Researcher: The site mixes greasy side chains with polar groups, and a binder has to cover the former without burying the latter unpaired. The target is a surface antigen domain-containing protein from Burkholderiaceae, and the binder is a nanobody, numbered sequentially rather than by an antibody scheme.

Target: MPSLHRAPARACIRTTVAVAFAAASAGAFAANLGFLNNTPITYMKQRDLQALNKAAQTALDTKKDGESLDWNNEGTGNTVAINGTVTPHETFDSDGLKCRKITLVANAKGQTQTWAPTACKQADGKWKLKKQ

Starting binder: QVQLQESGGGLVQAGGSLRLSCTTSGLDFIGPVLSWFRQAPGEEREFVGAILRLDGSTDYADSVKGRFTISRDNAKNTFYLQMNSLKTEDTAVYYCAASYNVRSAYPLGPDYWGQGTQVTVSS

Predicted structure:
Amino acid sequence: MPSLHRAPARACIRTTVAVAFAAASAGAFAANLGFLNNTPITYMKQRDLQALNKAAQTALDTKKDGESLDWNNEGTGNTVAINGTVTPHETFDSDGLKCRKITLVANAKGQTQTWAPTACKQADGKWKLKKQ
Amino acid sequence: QVQLQESGGGLVQAGGSLRLSCTTSGLDFIGPVLSWFRQAPGEEREFVGAILRLDGSTDYADSVKGRFTISRDNAKNTFYLQMNSLKTEDTAVYYCAASYNVRSAYPLGPDYWGQGTQVTVSS
Repeated sequence: MPSLHRAPARACIRTTVAVAFAAASAGAFAANLGFLNNTPITYMKQRDLQALNKAAQTALDTKKDGESLDWNNEGTGNTVAINGTVTPHETFDSDGLKCRKITLVANAKGQTQTWAPTACKQADGKWKLKKQ
Repeated sequence: QVQLQESGGGLVQAGGSLRLSCTTSGLDFIGPVLSWFRQAPGEEREFVGAILRLDGSTDYADSVKGRFTISRDNAKNTFYLQMNSLKTEDTAVYYCAASYNVRSAYPLGPDYWGQGTQVTVSS
């Protein structure tokens, strides 16, 4: 009686290429962001940026040009106190949208940082940064 | 939910140019630092460059300065990596990323990553 031949048991190996994030790169990442050192934005975490975003949206919707709204990061869970103002100051039409320049101020650890982006109100009522 | 997606990778001859795009969603309009990284096989992931969305300020790794440029189109929620004068050593998977905690003493790297796009530079 001939013996049963064993079929090759090897199935096609599907190689899953997983590109793992390597935590060892964190130090090099920090060094390459040196242009942000000693600025309030380096102390802001996601919830702090959300507080600033909420204040900016409120100011864009409700404040006159030159009228400031105070903001802070109370309740965000950050141990670094952050505060500032948001002030719209130039309202104009662009590409059929209402647009405003808004000055954003953040203070943290005795340092002040200021930005003056332009935002335009979209059809859904949300403000987005203007295309430049 | 924050999402990032790269596109525009492919095969290009040395000396050529390629533009990568990163489309973002779920970012607040006053958003975080946006960046590009790359990883060659068997290597650690390497910083390429970064842009602050609010004011367009940028910084780059020394290996790409003068050849690569990051730009943004905030209306499309997209930022770009323009790669010129490409070299074979630029061959890698390129990732876009977003960072909310960028404190230099304690960053663990970007908070959010795209899935990557392959760039292959042939001689």

Modeller: Every structure and outcome here is computed, and none is measured. Each candidate is compared with the reference, the best design so far.

Researcher: How would you classify L to P at position 54 in CDR2, with S to A at 104 and Y to F at 112 in CDR3?

Modeller: Affinity-reducing, as predicted. Binder L54 lies against target L104, W115 and P117, whereas proline reaches only W115. Phenylalanine lacks tyrosine's hydroxyl, and the hydrogen bond to target Q46 disappears. Either loss could matter. Binder position 104 makes no steady contact in either form.

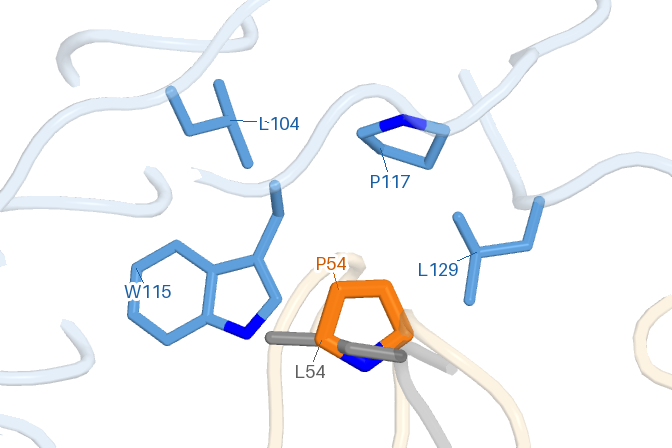
L to P at position 54 near target L104, W115 and P117, with the old side chain gray, the new one orange and the target blue. Throughout, dashed lines are the polar contacts of just the one model drawn; the discussion ignores those that don't recur across predictions.

Researcher: Evaluate L to W at position 54 alone.

Modeller: Predicted affinity decreases. Tryptophan keeps target W115 but trades L104 and P117 for I41 and L52, and the binder shifts. The larger ring may not fit the starting arrangement.

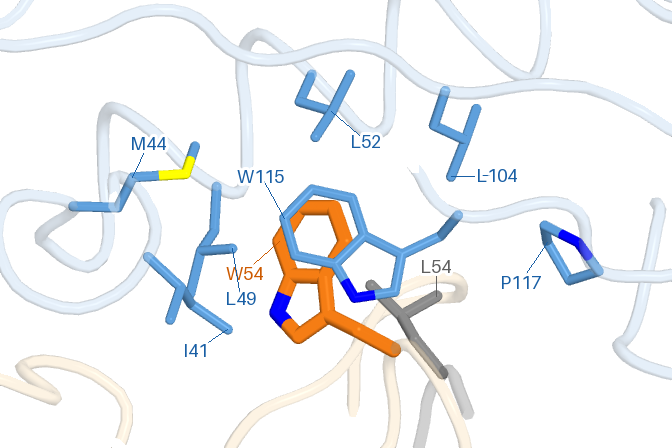
L to W at position 54, with target I41, L52, L104, W115 and P117.

Researcher: If we make Y to S at position 100 in CDR3, do we lose affinity?

Modeller: Yes, predicted affinity falls sharply, and the binder has no reliable placement. The tyrosine rests on target Q46 and L49, a helical surface that serine is probably too small to cover.

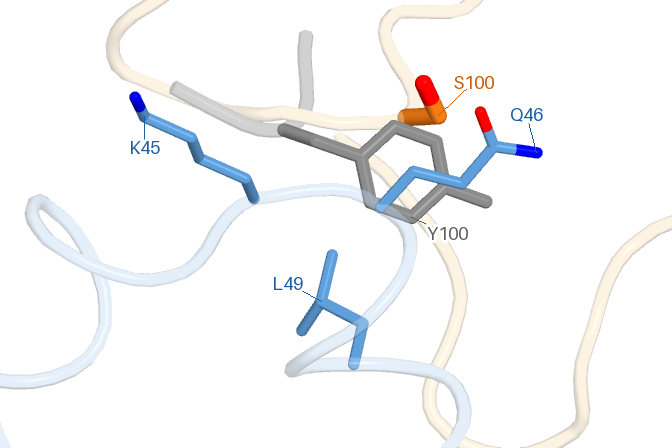
Y to S at position 100, with target K45, Q46 and L49.

Researcher: What is your best estimate for Y to S at position 100 together with Y to R at 112?

Modeller: Binding weakens, by this estimate, though less than with serine alone. In a shifted pose, S100 makes a backbone-to-backbone hydrogen bond with target Q46 but misses L49. R112 loses the tyrosine's bond to Q46. Why the pair suffers less is unclear.

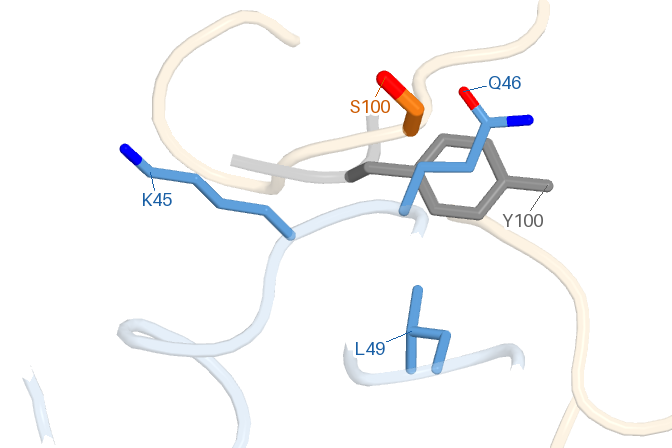
Y to S at position 100 in the paired replacement, with target K45, Q46 and L49.

Researcher: Classify V to L at position 102, L to Y at 108 and G to I at 109, all in CDR3.

Modeller: Neutral in the prediction, so the starting design remains the reference. The pose moves, and binder 102 exchanges target L33 and T42 for L36. Y108 picks up target A31 and L33, with a backbone hydrogen bond to A31, while I109 finds no steady partner. Gains and losses may cancel.

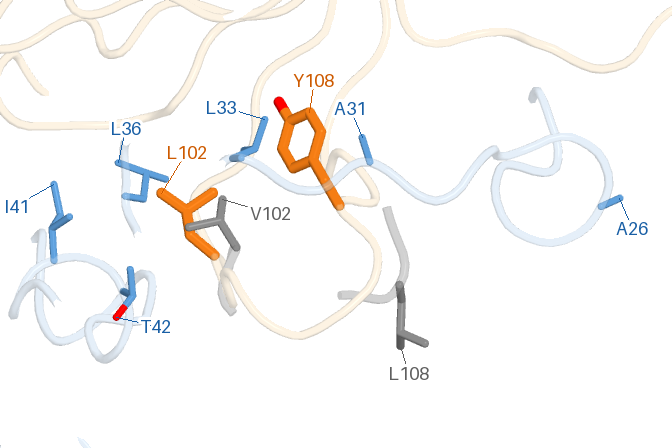
V to L at position 102 and L to Y at 108, with target A31, L33, L36 and T42.

Researcher: What is the effect of R to W at position 53 in CDR2?

Modeller: Predicted affinity increases, and this becomes the reference. Both side chains only graze target L129, and the binder's framework loses some contact with target K128 and K131, so the contacts do not explain the gain.

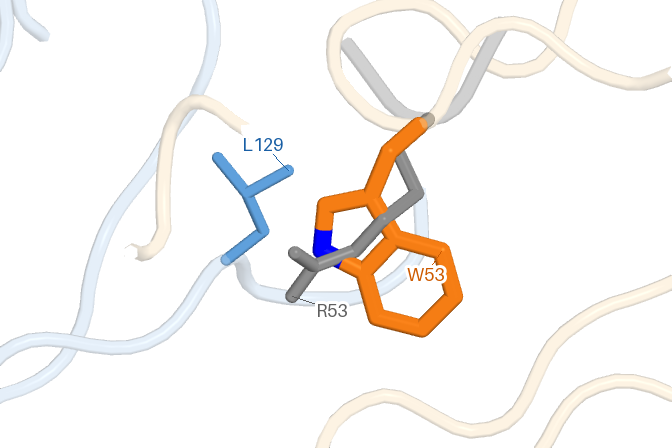
R to W at position 53, with target L129.

Researcher: Do we lose affinity with D to Y at position 28 in CDR1?

Modeller: Yes, it is predicted to fall. Aspartate touches only target N53, while tyrosine adds Q46, L49 and a hydrogen bond to Q50. However, binder F47 and V102 lose target N32 and L33, which may outweigh the local gain.

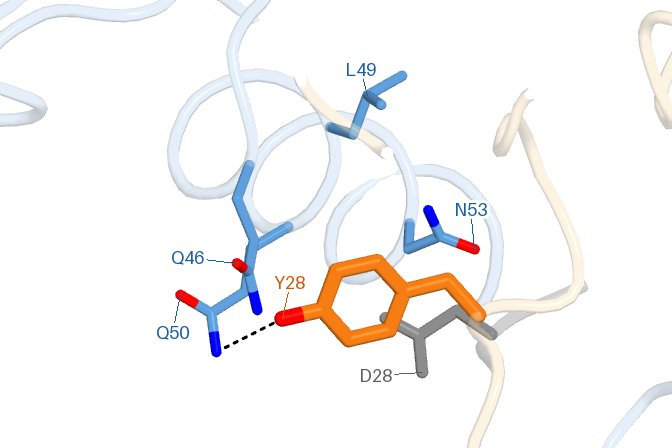
D to Y at position 28, with target Q46, L49, Q50 and N53.

Researcher: What do you estimate for I to L at position 30 in CDR1, L to W at 54 and A to I at 105 in CDR3?

Modeller: Binding strengthens, by this estimate, and all three carry forward. L30 keeps isoleucine's contacts with target L52, N53 and L104 and adds L129. W54 spreads over target I41, L104, A106 and Q113 through W115, hydrogen bonding through the backbone with W115. I105 reaches target F35, and the shifted pose brings binder W53 onto target I41, M44 and L49.

Broader hydrophobic burial is a plausible cause, but no single replacement earns the credit. W54 alone fares worse in the starting design, so its surroundings seem to matter.

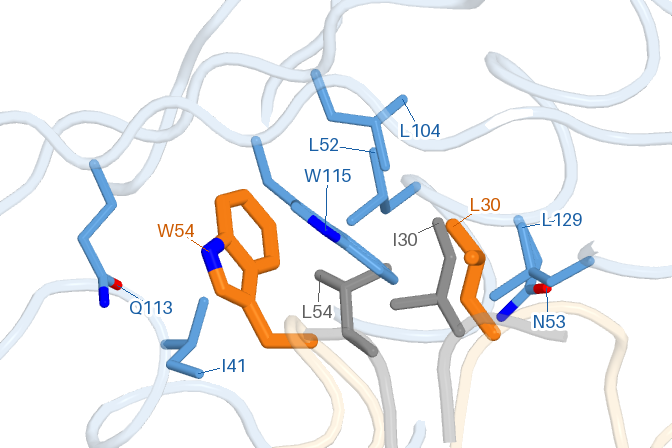
I to L at position 30 and L to W at 54, with target I41, L52, L104, W115 and L129.

Researcher: How would you classify Y to G at position 100?

Modeller: Strongly affinity-reducing in the prediction, with no dependable pose. Glycine leaves no side chain to cover target Q46 and L49, and may also loosen the loop.

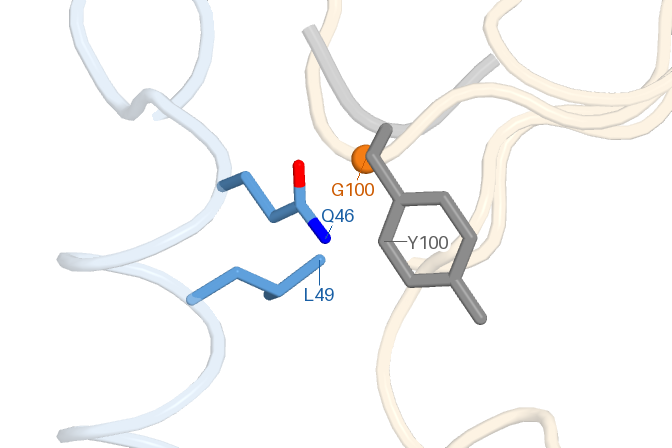
Y to G at position 100, with target Q46 and L49.

Researcher: Evaluate L to Y at position 30 with Y to H at 100.

Modeller: Predicted affinity drops steeply, and the docking is uncertain. Tyrosine may crowd the space leucine fills among target L52, L104 and L129, while the smaller, more polar histidine may cover target L49 poorly. Their effects cannot be separated.

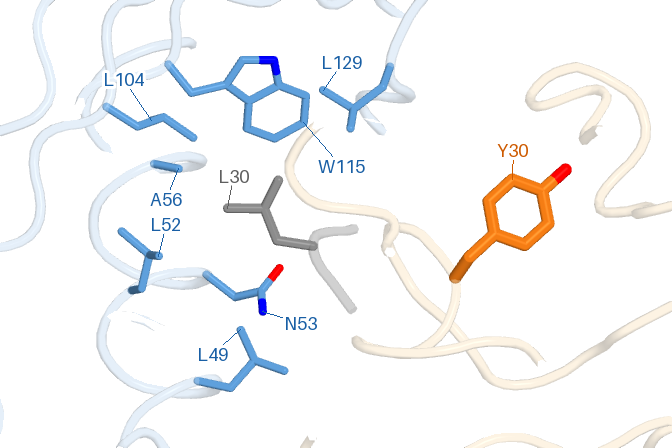
L to Y at position 30, overlaid on the reference pose, with target L52, N53, L104 and L129.

Researcher: If we make R to F at position 103 in CDR3, do we lose affinity?

Modeller: Yes, heavily, according to the prediction. Arginine hydrogen bonds to target N38 and T42 and rests against Y43. Phenylalanine touches target L36 and T42 but cannot make those bonds. The pose also shifts, so the rigid ring may itself fit badly.

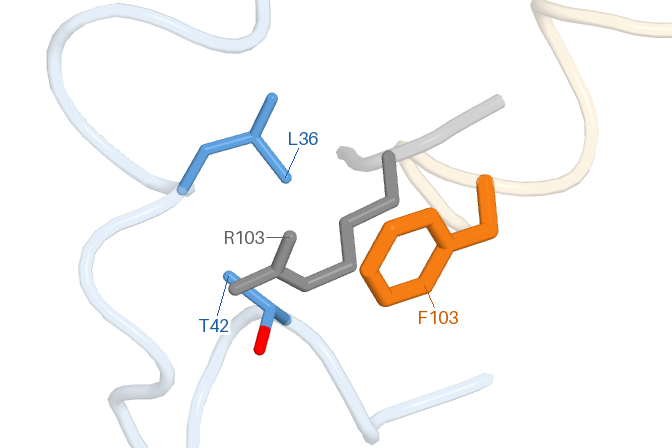
R to F at position 103, with the earlier binder overlaid on the new pose, near target L36 and T42.

Researcher: Does D to E at position 55 in CDR2 strengthen, weaken or preserve binding?

Modeller: It strengthens it, by this estimate, giving a new reference. Both acids lie against target W115. Glutamate's extra methylene may suit that ring, but binder W54 loses target A106 and its backbone bond to W115, so the contacts offer no clear explanation.

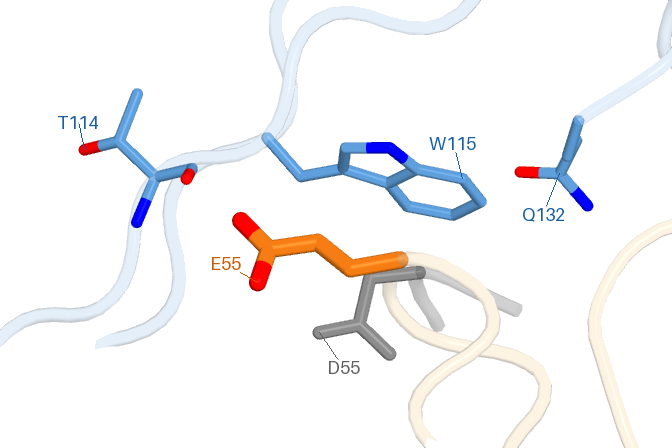
D to E at position 55, with target T114, W115 and Q132.

Researcher: Classify W to Y at position 53 with R to L at 103.

Modeller: Predicted to be strongly affinity-reducing, with no trustworthy pose. Binder W53 covers target I41, M44, L49 and L52, a greasy patch that the smaller, more polar tyrosine may fill poorly. Leucine also cannot make arginine's hydrogen bonds to target T42. Either could contribute.

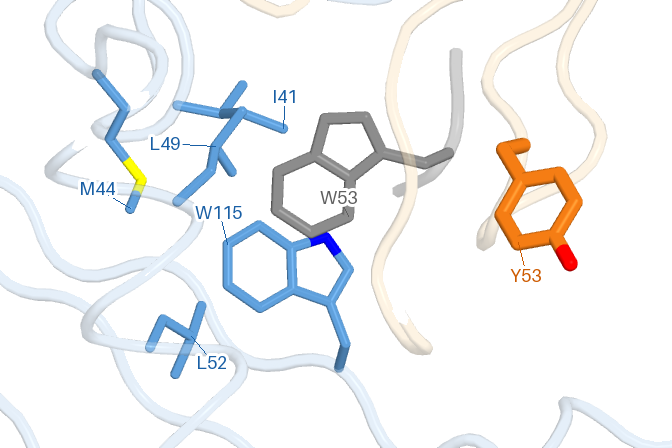
W to Y at position 53, with target I41, M44, L49 and L52.

Researcher: What is the effect of P to R at position 107 in CDR3?

Modeller: There is no discernible effect on predicted affinity, and the reference stands. Neither residue steadily touches the target, although binder W54 regains target A106.

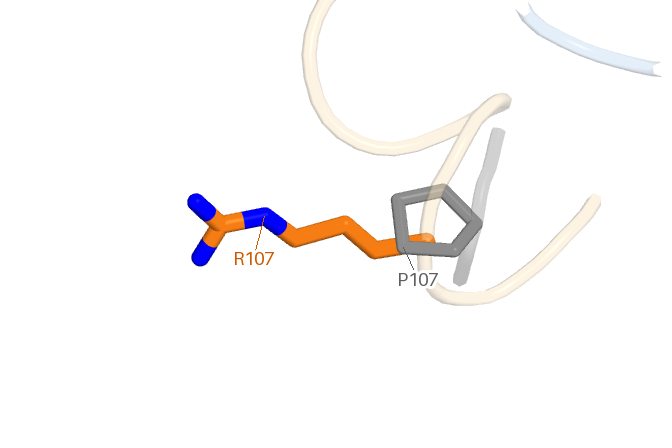
P to R at position 107, with no target residue close enough to draw.

Researcher: Do we lose affinity by combining P to R at position 107 with V to T at 33 in CDR1?

Modeller: No, we are predicted to gain it, and both join the reference. Neither position makes steady contact, but binder W53 gains target W115 while binder V102 leaves target T42. Since R107 alone is neutral, threonine probably acts indirectly, on its own or with the arginine.

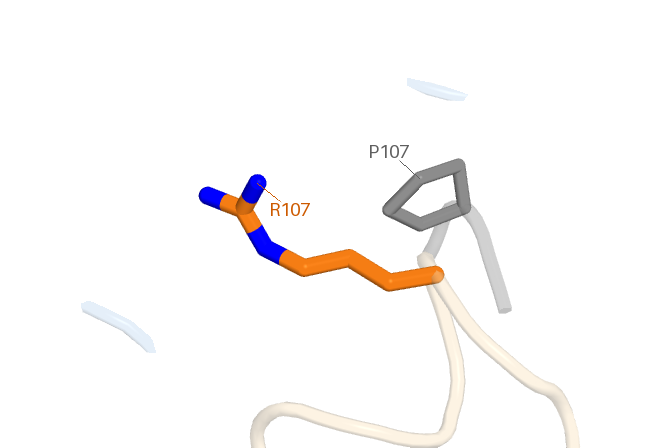
P to R at position 107 in the paired replacement, with no target residue near enough to show.

Researcher: What is your best estimate for W to T at position 54?

Modeller: Binding weakens greatly, by this estimate. Threonine keeps target I41 and W115 but loses L104, Q113 and T114. The pose shifts, and binder W53 leaves target M44 and L52, suggesting that the neighbouring tryptophans support each other's fit.

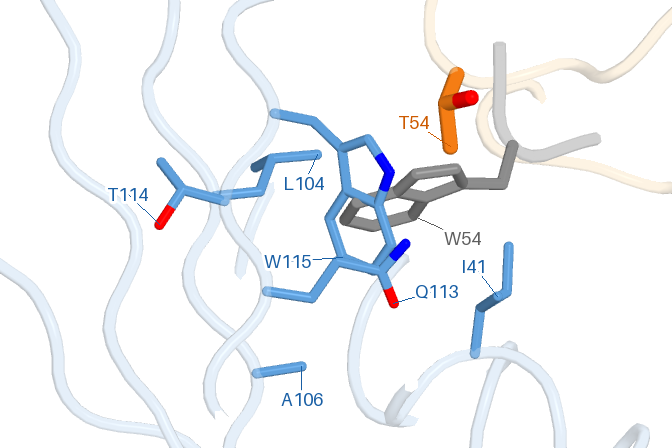
W to T at position 54, with target I41, L104, Q113, T114 and W115.

Researcher: Classify D to E at position 28, with R to L at 103 and Y to I at 106 in CDR3.

Modeller: Neutral, as predicted, so the reference stays. E28 adds a hydrogen bond to target N53. Binder L103 still touches target L36 and T42 but loses the bonds to N38 and T42. Binder I106 keeps target L33 while giving up F35 and L36. The new bond may offset these losses, and arginine is evidently replaceable in this combination.

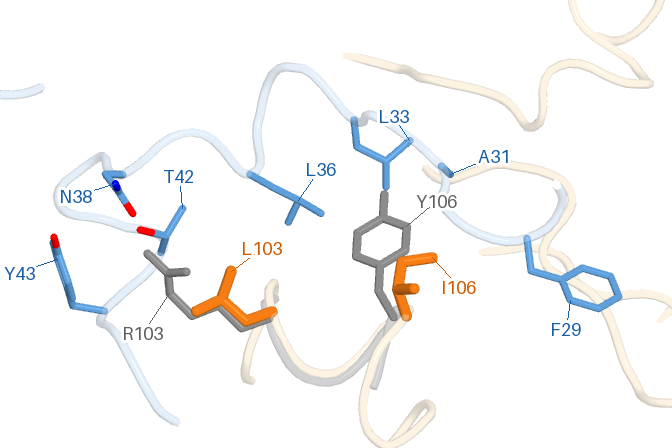
Y to I at position 106 and R to L at 103, with target L33, L36, N38 and T42.

Researcher: Which design is best overall?

Modeller: The one carrying L30, T33, W53, W54, E55, I105 and R107. Its modelled interface is confident, and it is predicted to bind far better than the start.

Final binder: QVQLQESGGGLVQAGGSLRLSCTTSGLDFLGPTLSWFRQAPGEEREFVGAILWWEGSTDYADSVKGRFTISRDNAKNTFYLQMNSLKTEDTAVYYCAASYNVRSIYRLGPDYWGQGTQVTVSS

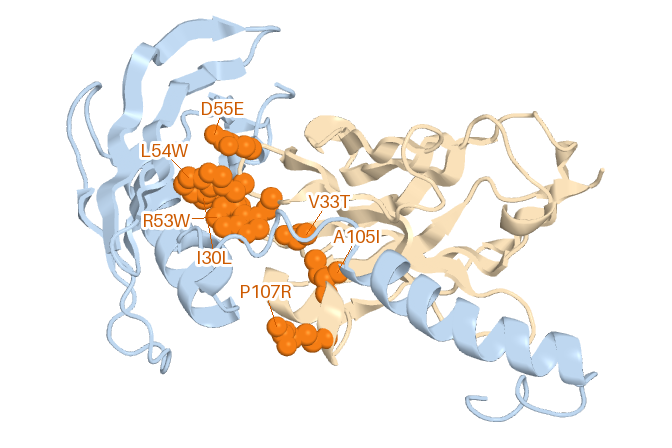
The final complex, with the target pale blue, the binder pale orange and side chains that differ from the start as orange spheres.

Researcher: What does this target want from a binder?

Modeller: The predictions favor broad hydrophobic cover with hydrogen bonds alongside. In CDR1, binder F29, never replaced here, lies across target A56, L60 and L129, and an aliphatic residue at 30 fits against target L52 and L104. Both hydrogen bond through the backbone to target N53. In CDR2, tryptophans at 53 and 54 together cover the surface from target I41 and M44 to W115, with glutamate preferred to aspartate at 55. Away from the contacts, T33 is favored in the company of R107.

In CDR3, they favor tyrosine at 100 over target Q46 and L49. Arginine at 103 suits target N38 and T42, though leucine is tolerated in one combination. They argue against small residues at 100, shrinking 54 in the final arrangement, phenylalanine at 103 and tyrosine at 28, where extra local contact comes with losses elsewhere.